Stepwise changes to a minibinder against an AsnC-family transcriptional regulator

The target is a transcriptional regulator, an AsnC family protein from Erythrobacteraceae, and the sequence shown may be one domain of it.

Target sequence: MTELAQAVLDAADRRILREIQRDIRRSPQTIADAAGLSVSSYRRRLKRLREVGVIEREVALVNPGQLGIDIIVMVSLVDERGPEYDRLKRLYRASPQISQCYSVTGDADLILHVHMPEMASFESWIQANIIEDPAVKRCTSHVVYSRVKFDTTVPL

Starting binder, 90 residues: NEKRRRLALHMLKLLYNFAQGVYKHAQREGDEKGIDNEKFKELLEEIKETIDELEKLLKSPGFGKVSLEKIDELYERIPYLFEELEKFLQ

Predicted complex (target, then binder):
Amino acid sequence: MTELAQAVLDAADRRILREIQRDIRRSPQTIADAAGLSVSSYRRRLKRLREVGVIEREVALVNPGQLGIDIIVMVSLVDERGPEYDRLKRLYRASPQISQCYSVTGDADLILHVHMPEMASFESWIQANIIEDPAVKRCTSHVVYSRVKFDTTVPL
Amino acid sequence: NEKRRRLALHMLKLLYNFAQGVYKHAQREGDEKGIDNEKFKELLEEIKETIDELEKLLKSPGFGKVSLEKIDELYERIPYLFEELEKFLQ
């Protein structure tokens, strides 16, 4: 974390990051040209950006529209400052059904994005994993029926 | 049984919000597209009746006694109505 937090990005690094967030599959020459760099400079910088962790992961994004249902769950805790909060964060981090988990300000303490094959699976899962946990004061679930926008791009 | 009541309440609220979302979305889109079709109107009425059913269940002192089979039927009904309404909104 300290090494990553102290990483300095120059203007060329930012141009590379902008370009590869659009499509990393383009040829090195195409990306280097778009970033205003030689291919050798692009390759060197890309390797460094991966090594220091500025490029966190390289993955395909799957359209979930026909692979199940998406549900957003808002969780309020009995005590947001205790060891149960840390326990729940570890459990949610490890859960394969939870793709995103955020600590937030406001009435909820955690917001989860959950993927399930069907509603009956969600019913069983939410009862066992959230509702029955004594550290959970309240939860509210919202079915995502339209994915208006989903974008992983970081503005640079 | 308290856990079952909590689950039933959670799922009924989820279904209520889902049905309301479907109704509002389809009504707005139908108005914007000028849809004047009897089947579309029937589907809107069905989802509205489902919303009314859910409101009554949520206000009932016995809402925790709603069977899982009833909840499962609603899980199938609401997405089905949404899919049918969407055919007109394409």

Every structure and every binding outcome described here was computed, not measured.

The first step was L7K, with a predicted effect on binding that was unfavorable, and by a large margin. L7 sits on the binder's helix 1, where it packed against E123 and Q127 on a helix of the target. With lysine there, the model no longer settled on a placement it could trust, so no new contacts can be read. The likely reason is that a charged side chain gave up nonpolar packing, and the nearby negative charge of E123 did not make up for it. The parent, meaning the best design so far, remained the starting binder.

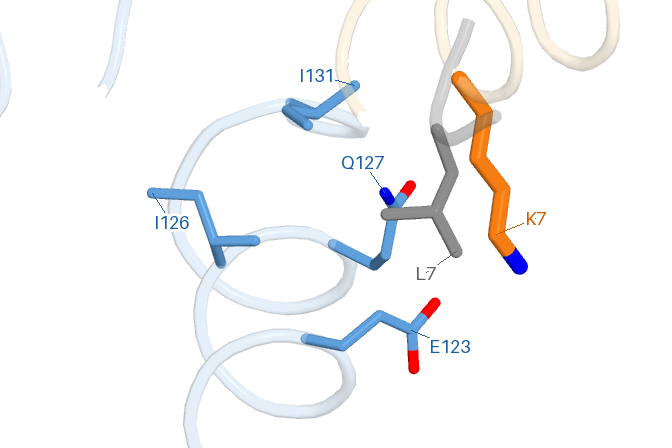
Close-up of L7K, with the old side chain in gray, the new one in orange and target residues E123, I126, Q127 and I131 in blue. In every panel, a dashed line is a polar contact in that particular model; the description keeps to bonds found in a majority of the models.

The next step was F18L, also on helix 1. Computed for F18L: tighter binding to the target, a plain improvement. F18 had packed on V143, in a strand of the target. L18 kept that contact and added one with Y145, in a target loop. A smaller nonpolar side chain probably suits this spot because it can touch both residues. F18L was carried forward into the parent.

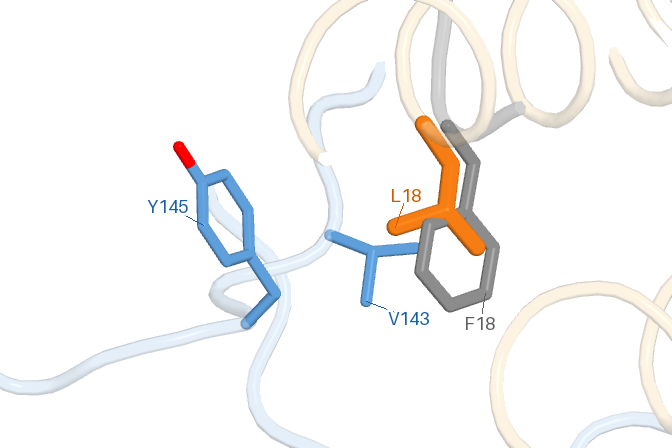
Close-up of F18L, with target residues V143 and Y145.

Should the binder carry F82M, its affinity for the target is predicted to fall, and by a lot. F82 is on the binder's helix 3, and its one contact was with the target's Y145. The model with M82 gave no placement firm enough to interpret. Methionine is nonpolar too, so the loss may come from giving up an aromatic ring beside a tyrosine. The parent kept F82.

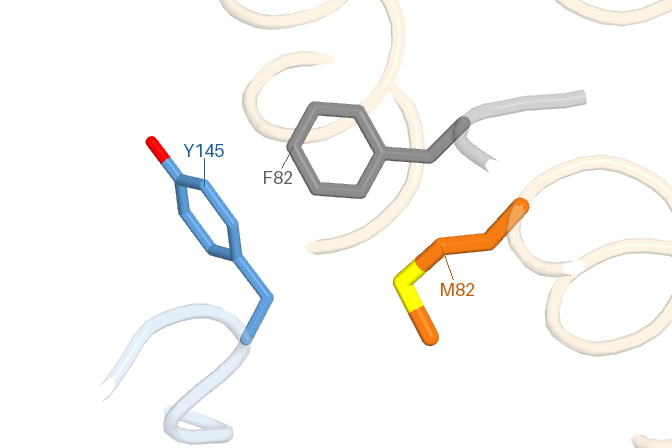
Close-up of F82M, with target residue Y145.

The same position was then changed to glutamate. It would seem from the predictions that F82E leaves affinity for the target much lower. Again the contact between F82 and the target's Y145 was replaced by a model too uncertain to read. Glutamate has neither a ring nor a nonpolar surface to offer the tyrosine, which is a reasonable explanation for the drop. The parent was unchanged.

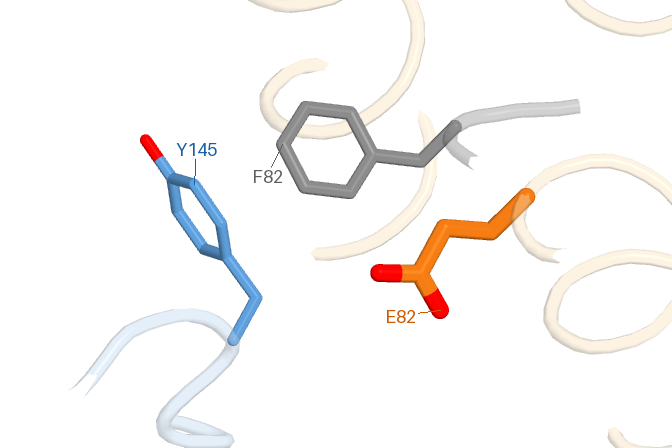
Close-up of F82E, with target residue Y145.

Three changes came together next: L7Y + M11Y + Y75F. Checked in silico, the set looks like a binder downgrade, and a large one. In the parent, L7 packed on the target's Q127, M11 (one helical turn further along helix 1) on M119, F122 and E123, and Y75 on helix 3 on I69, M119 and V143. None of these contacts could be followed into the new model, which had no dependable placement. Two bulkier, more polar tyrosines on helix 1 may have crowded the target's helix, but the step cannot say which change did the damage. The parent stood.

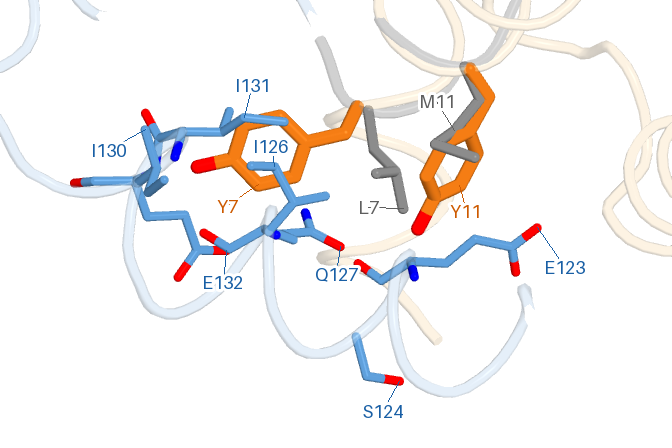
Close-up of L7Y and M11Y laid onto the earlier design's pose, with target residues including E123, I126, Q127 and I131.

L14M + K65E + L68T followed, and the predicted effect of the set was favorable for binding, a plain gain. On helix 1, L14 had packed on the target's F122, S141 and V143; M14 held all three and added M119. K65, in a binder loop, had no lasting contact with the target before or after the change, and position 68 on helix 3 only grazed E123 either way. The longer, flexible methionine is the change with a visible new contact, though the step alone cannot give it the credit. All three changes joined the parent.

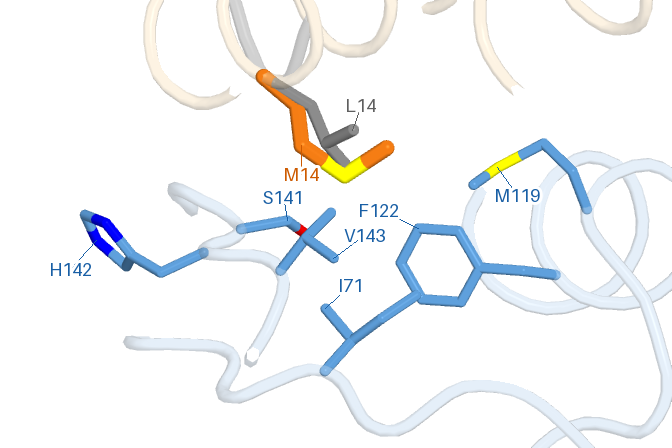
Close-up of L14M, with target residues including M119, F122, S141 and V143.

Computed for M11K: weaker binding to the target, by a wide margin. M11 sits on helix 1 and packed against M119, F122 and E123 on the target's helix. The lysine model had no reliable placement. Putting a charge where a nonpolar side chain had met M119 and F122 probably cost more than any attraction to E123 could return. M11 stayed in the parent.

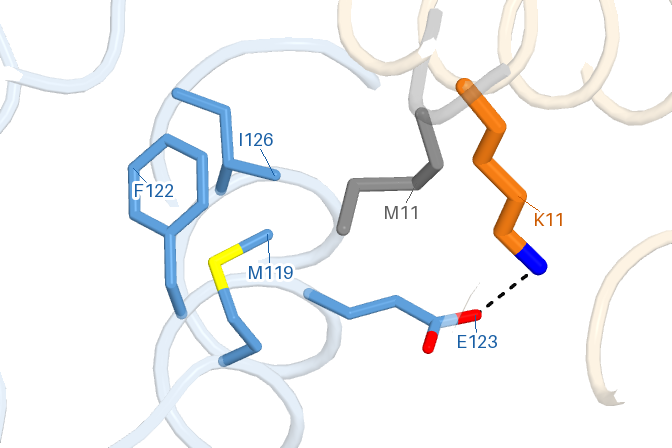
Close-up of M11K, with target residues M119, F122, E123 and I126.

Four changes were made next: H25D + A26M + R77A + F82H. Should the binder carry all four, its affinity for the target is predicted to rise, plainly though not dramatically. Near the end of helix 1, H25 had only grazed the target's Y145, while D25 formed a hydrogen bond with it. On helix 3, H82 kept the packing on Y145 that F82 had provided, which fits the idea that a ring is useful there. Positions 26 and 77 had no lasting contact with the target in either model. The four were not separated, so the gain belongs to the set, which was carried forward.

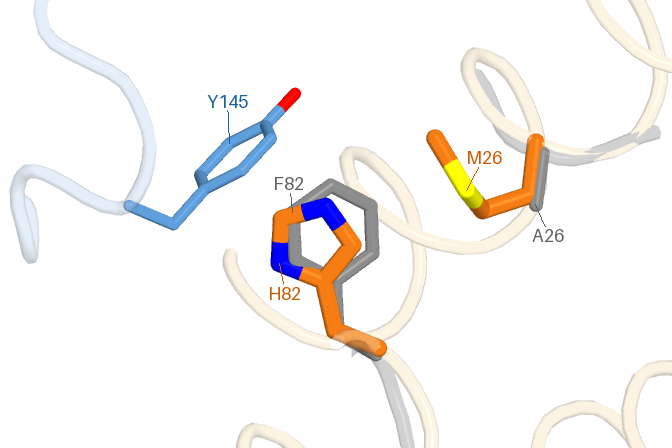
Close-up of F82H and A26M, with target residue Y145.

On helix 1, beside L7, came A8K. It would seem from the predictions that A8K leaves affinity for the target higher, again by a plain step. A8 had no steady contact with the target, whereas K8 formed a salt bridge with E123. Opposite charges meeting is the simplest explanation. Other contacts shifted as well: the binder's T68 now packed on the target's A120 and hydrogen-bonded to E123, the binder's D72 no longer sat close to the like charge of E123, and H10 lost its packing on I126. A8K joined the parent.

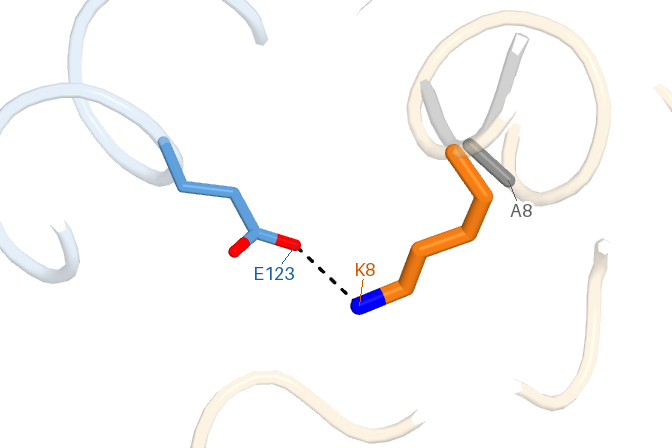
Close-up of A8K, with target residue E123.

R6V + L7Y + D25F + Y75V were tried as a set. Checked in silico, they look like a binder downgrade, and a severe one. V6 still packed on the target's I131 but lost the hydrogen bond that R6 had made to that residue's backbone. Y7 gained contacts, including a hydrogen bond to E123, while F25 lost the one D25 had made to Y145. V75 kept M119, dropped I69 and picked up E123. Elsewhere, K3 gained hydrogen bonds to the backbone of I131 and D133, but K8 lost its salt bridge with E123 and M11 its packing on M119 and F122. The lost polar and nonpolar contacts probably outweighed the new ones, with no single change to blame. The parent was kept.

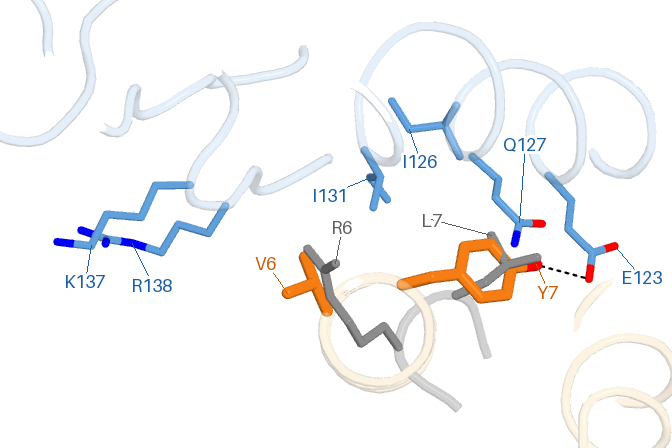
Close-up of L7Y and R6V, with target residues including E123, Q127 and I131.

M14L put leucine back at position 14, this time in the improved parent and on its own. The predicted effect was unfavorable for binding, and large. L14 still packed on the target's F122, S141 and V143 but lost M119, while the binder's Y75 gained V143. The shorter reach of leucine may matter here, although one lost contact seems little to explain so big a drop. M14 was retained.

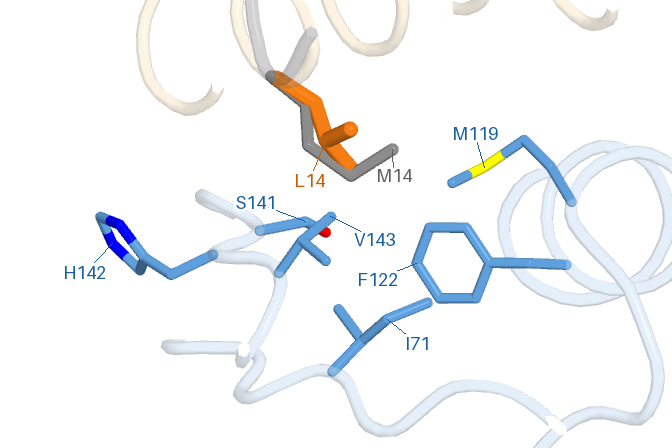
Close-up of M14L, with target residues including M119, F122, S141 and V143.

The next set was L7F + M14K + D25E. Computed for the three together: much weaker binding to the target. The parent's contacts were L7 on the target's E123 and Q127, M14 on M119, F122, S141 and V143, and D25 hydrogen-bonded to Y145. The new model offered no placement solid enough to show what replaced them. A lysine among the nonpolar neighbors of position 14 is one plausible cause, but the changes cannot be told apart here. The parent remained.

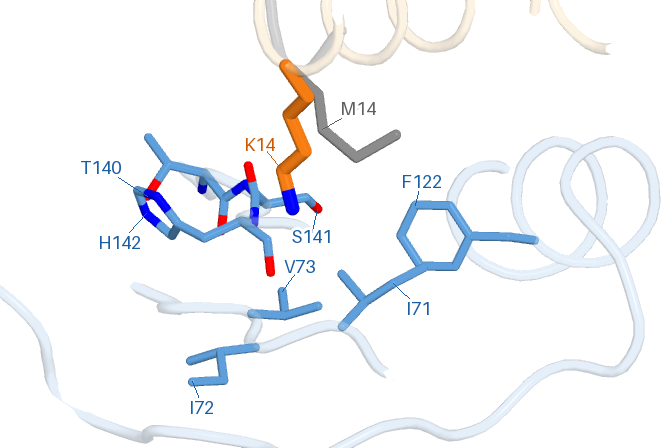
Close-up of M14K laid onto the earlier design's pose, with target residues including F122, S141 and H142.

L7F was then tried alone. Should the binder carry L7F, its affinity for the target is predicted to fall far. F7 packed on the same two target residues as L7, E123 and Q127, so the direct contacts do not explain the result. Around it, K8 lost its salt bridge with E123, M11 its packing on M119 and T68 its packing on A120, while D72 came close to the like charge of E123. A bulky ring may have disturbed these neighbors. L7 stayed.

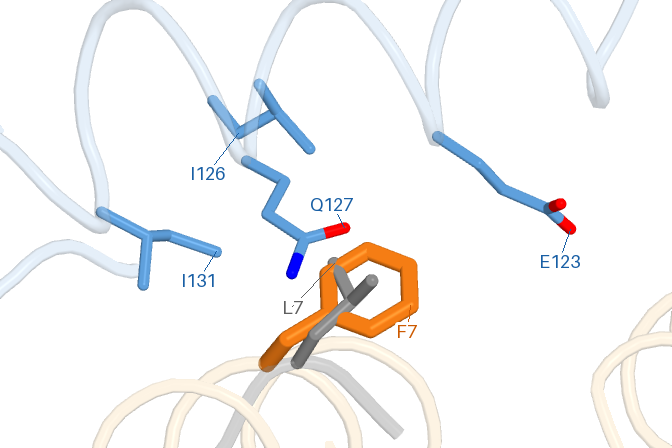
Close-up of L7F, with target residues E123, I126, Q127 and I131.

A19G changed a helix 1 residue with no steady contact with the target. It would seem from the predictions that A19G leaves affinity for the target about where it was. G19 made no steady contact either, which probably accounts for the lack of effect. The parent kept A19.

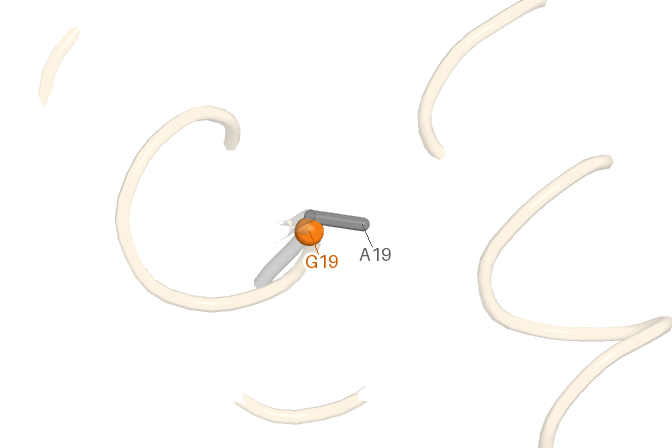
Close-up of A19G, where no target residue is close enough to be drawn.

Four changes followed: G21A + V22I + K48Q + D72V. Checked in silico, the set looks like a wash. On helix 1, A21 packed on the target's Y145, which G21 had only grazed, and I22 packed there just as V22 had. K48, on helix 2, touched nothing on the target before or after. On helix 3, V72 packed on A120, where D72 had made only slight contact with M119 and A120. The contacts do not explain why this added packing brought no predicted gain. The parent was left as it was.

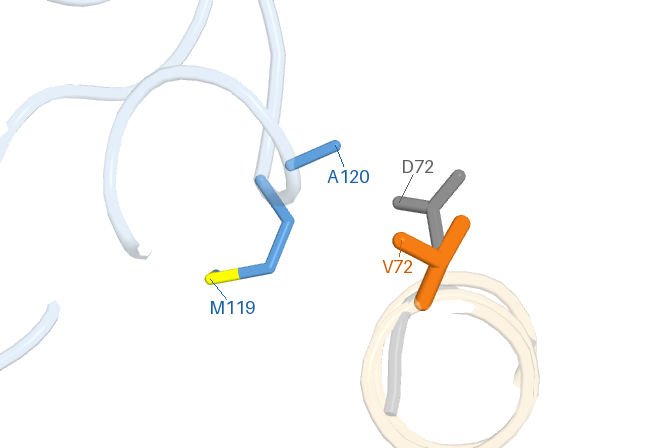
Close-up of D72V, with target residues M119 and A120.

K3I + L7Y + M11E + G21K, all on helix 1, had a predicted effect that was strongly unfavorable for binding. In the parent, K3 packed on the target's E132, L7 on E123 and Q127, and M11 on M119, F122 and E123, with G21 just reaching Y145. The new model had no trustworthy placement. M11E would set a negative charge near E123, a likely liability, but the set does not isolate it. The parent was retained.

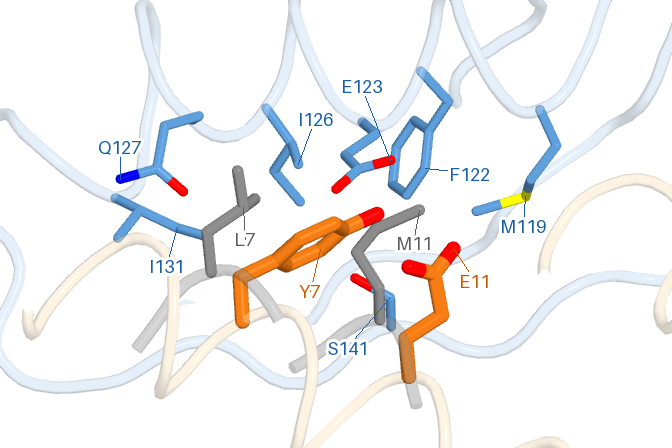
Close-up of L7Y and M11E, with target residues including M119, F122, E123 and Q127.

The best design overall was therefore the one reached with A8K, predicted to bind far better than the start. It carries F18L, L14M, K65E, L68T, H25D, A26M, R77A, F82H and A8K.

Final binder: NEKRRRLKLHMLKMLYNLAQGVYKDMQREGDEKGIDNEKFKELLEEIKETIDELEKLLKSPGFGEVSTEKIDELYEAIPYLHEELEKFLQ

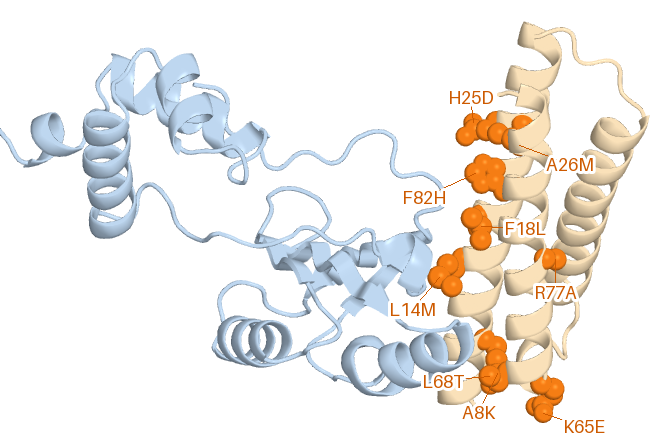
The whole final complex, with the target in pale blue, the binder in pale orange and the side chains that differ from the start as orange spheres.

The predictions favor a binder that lays helix 1 along the target's helix from M119 to E132 and its strand from C139 to V143, with helix 3 in support. Position 7 wants leucine: lysine and phenylalanine each failed alone, and tyrosine failed in every set that held it. Position 11 wants a nonpolar side chain such as methionine; lysine failed alone, and glutamate and tyrosine only in sets. Position 14 favors methionine over leucine, while lysine there was tried only in company. Leucine suits position 18, between V143 and Y145.

Charge and polarity look useful at the edges. K8 can pair with the target's E123, and D25 can hydrogen-bond to Y145, though D25 arrived with other changes. R6 holds the backbone of I131, and H10 reaches S141; R6 was changed only within a set and H10 never, so their value is inferred from contacts. Position 82 seems to want a ring against Y145, since phenylalanine and histidine kept that contact while methionine and glutamate fared badly.

What to avoid is a charge in place of the nonpolar side chains at 7 and 11, or extra bulk at 7. More contact is not a goal in itself: some changes added contacts with no predicted benefit, and L7F kept its own and still fell far.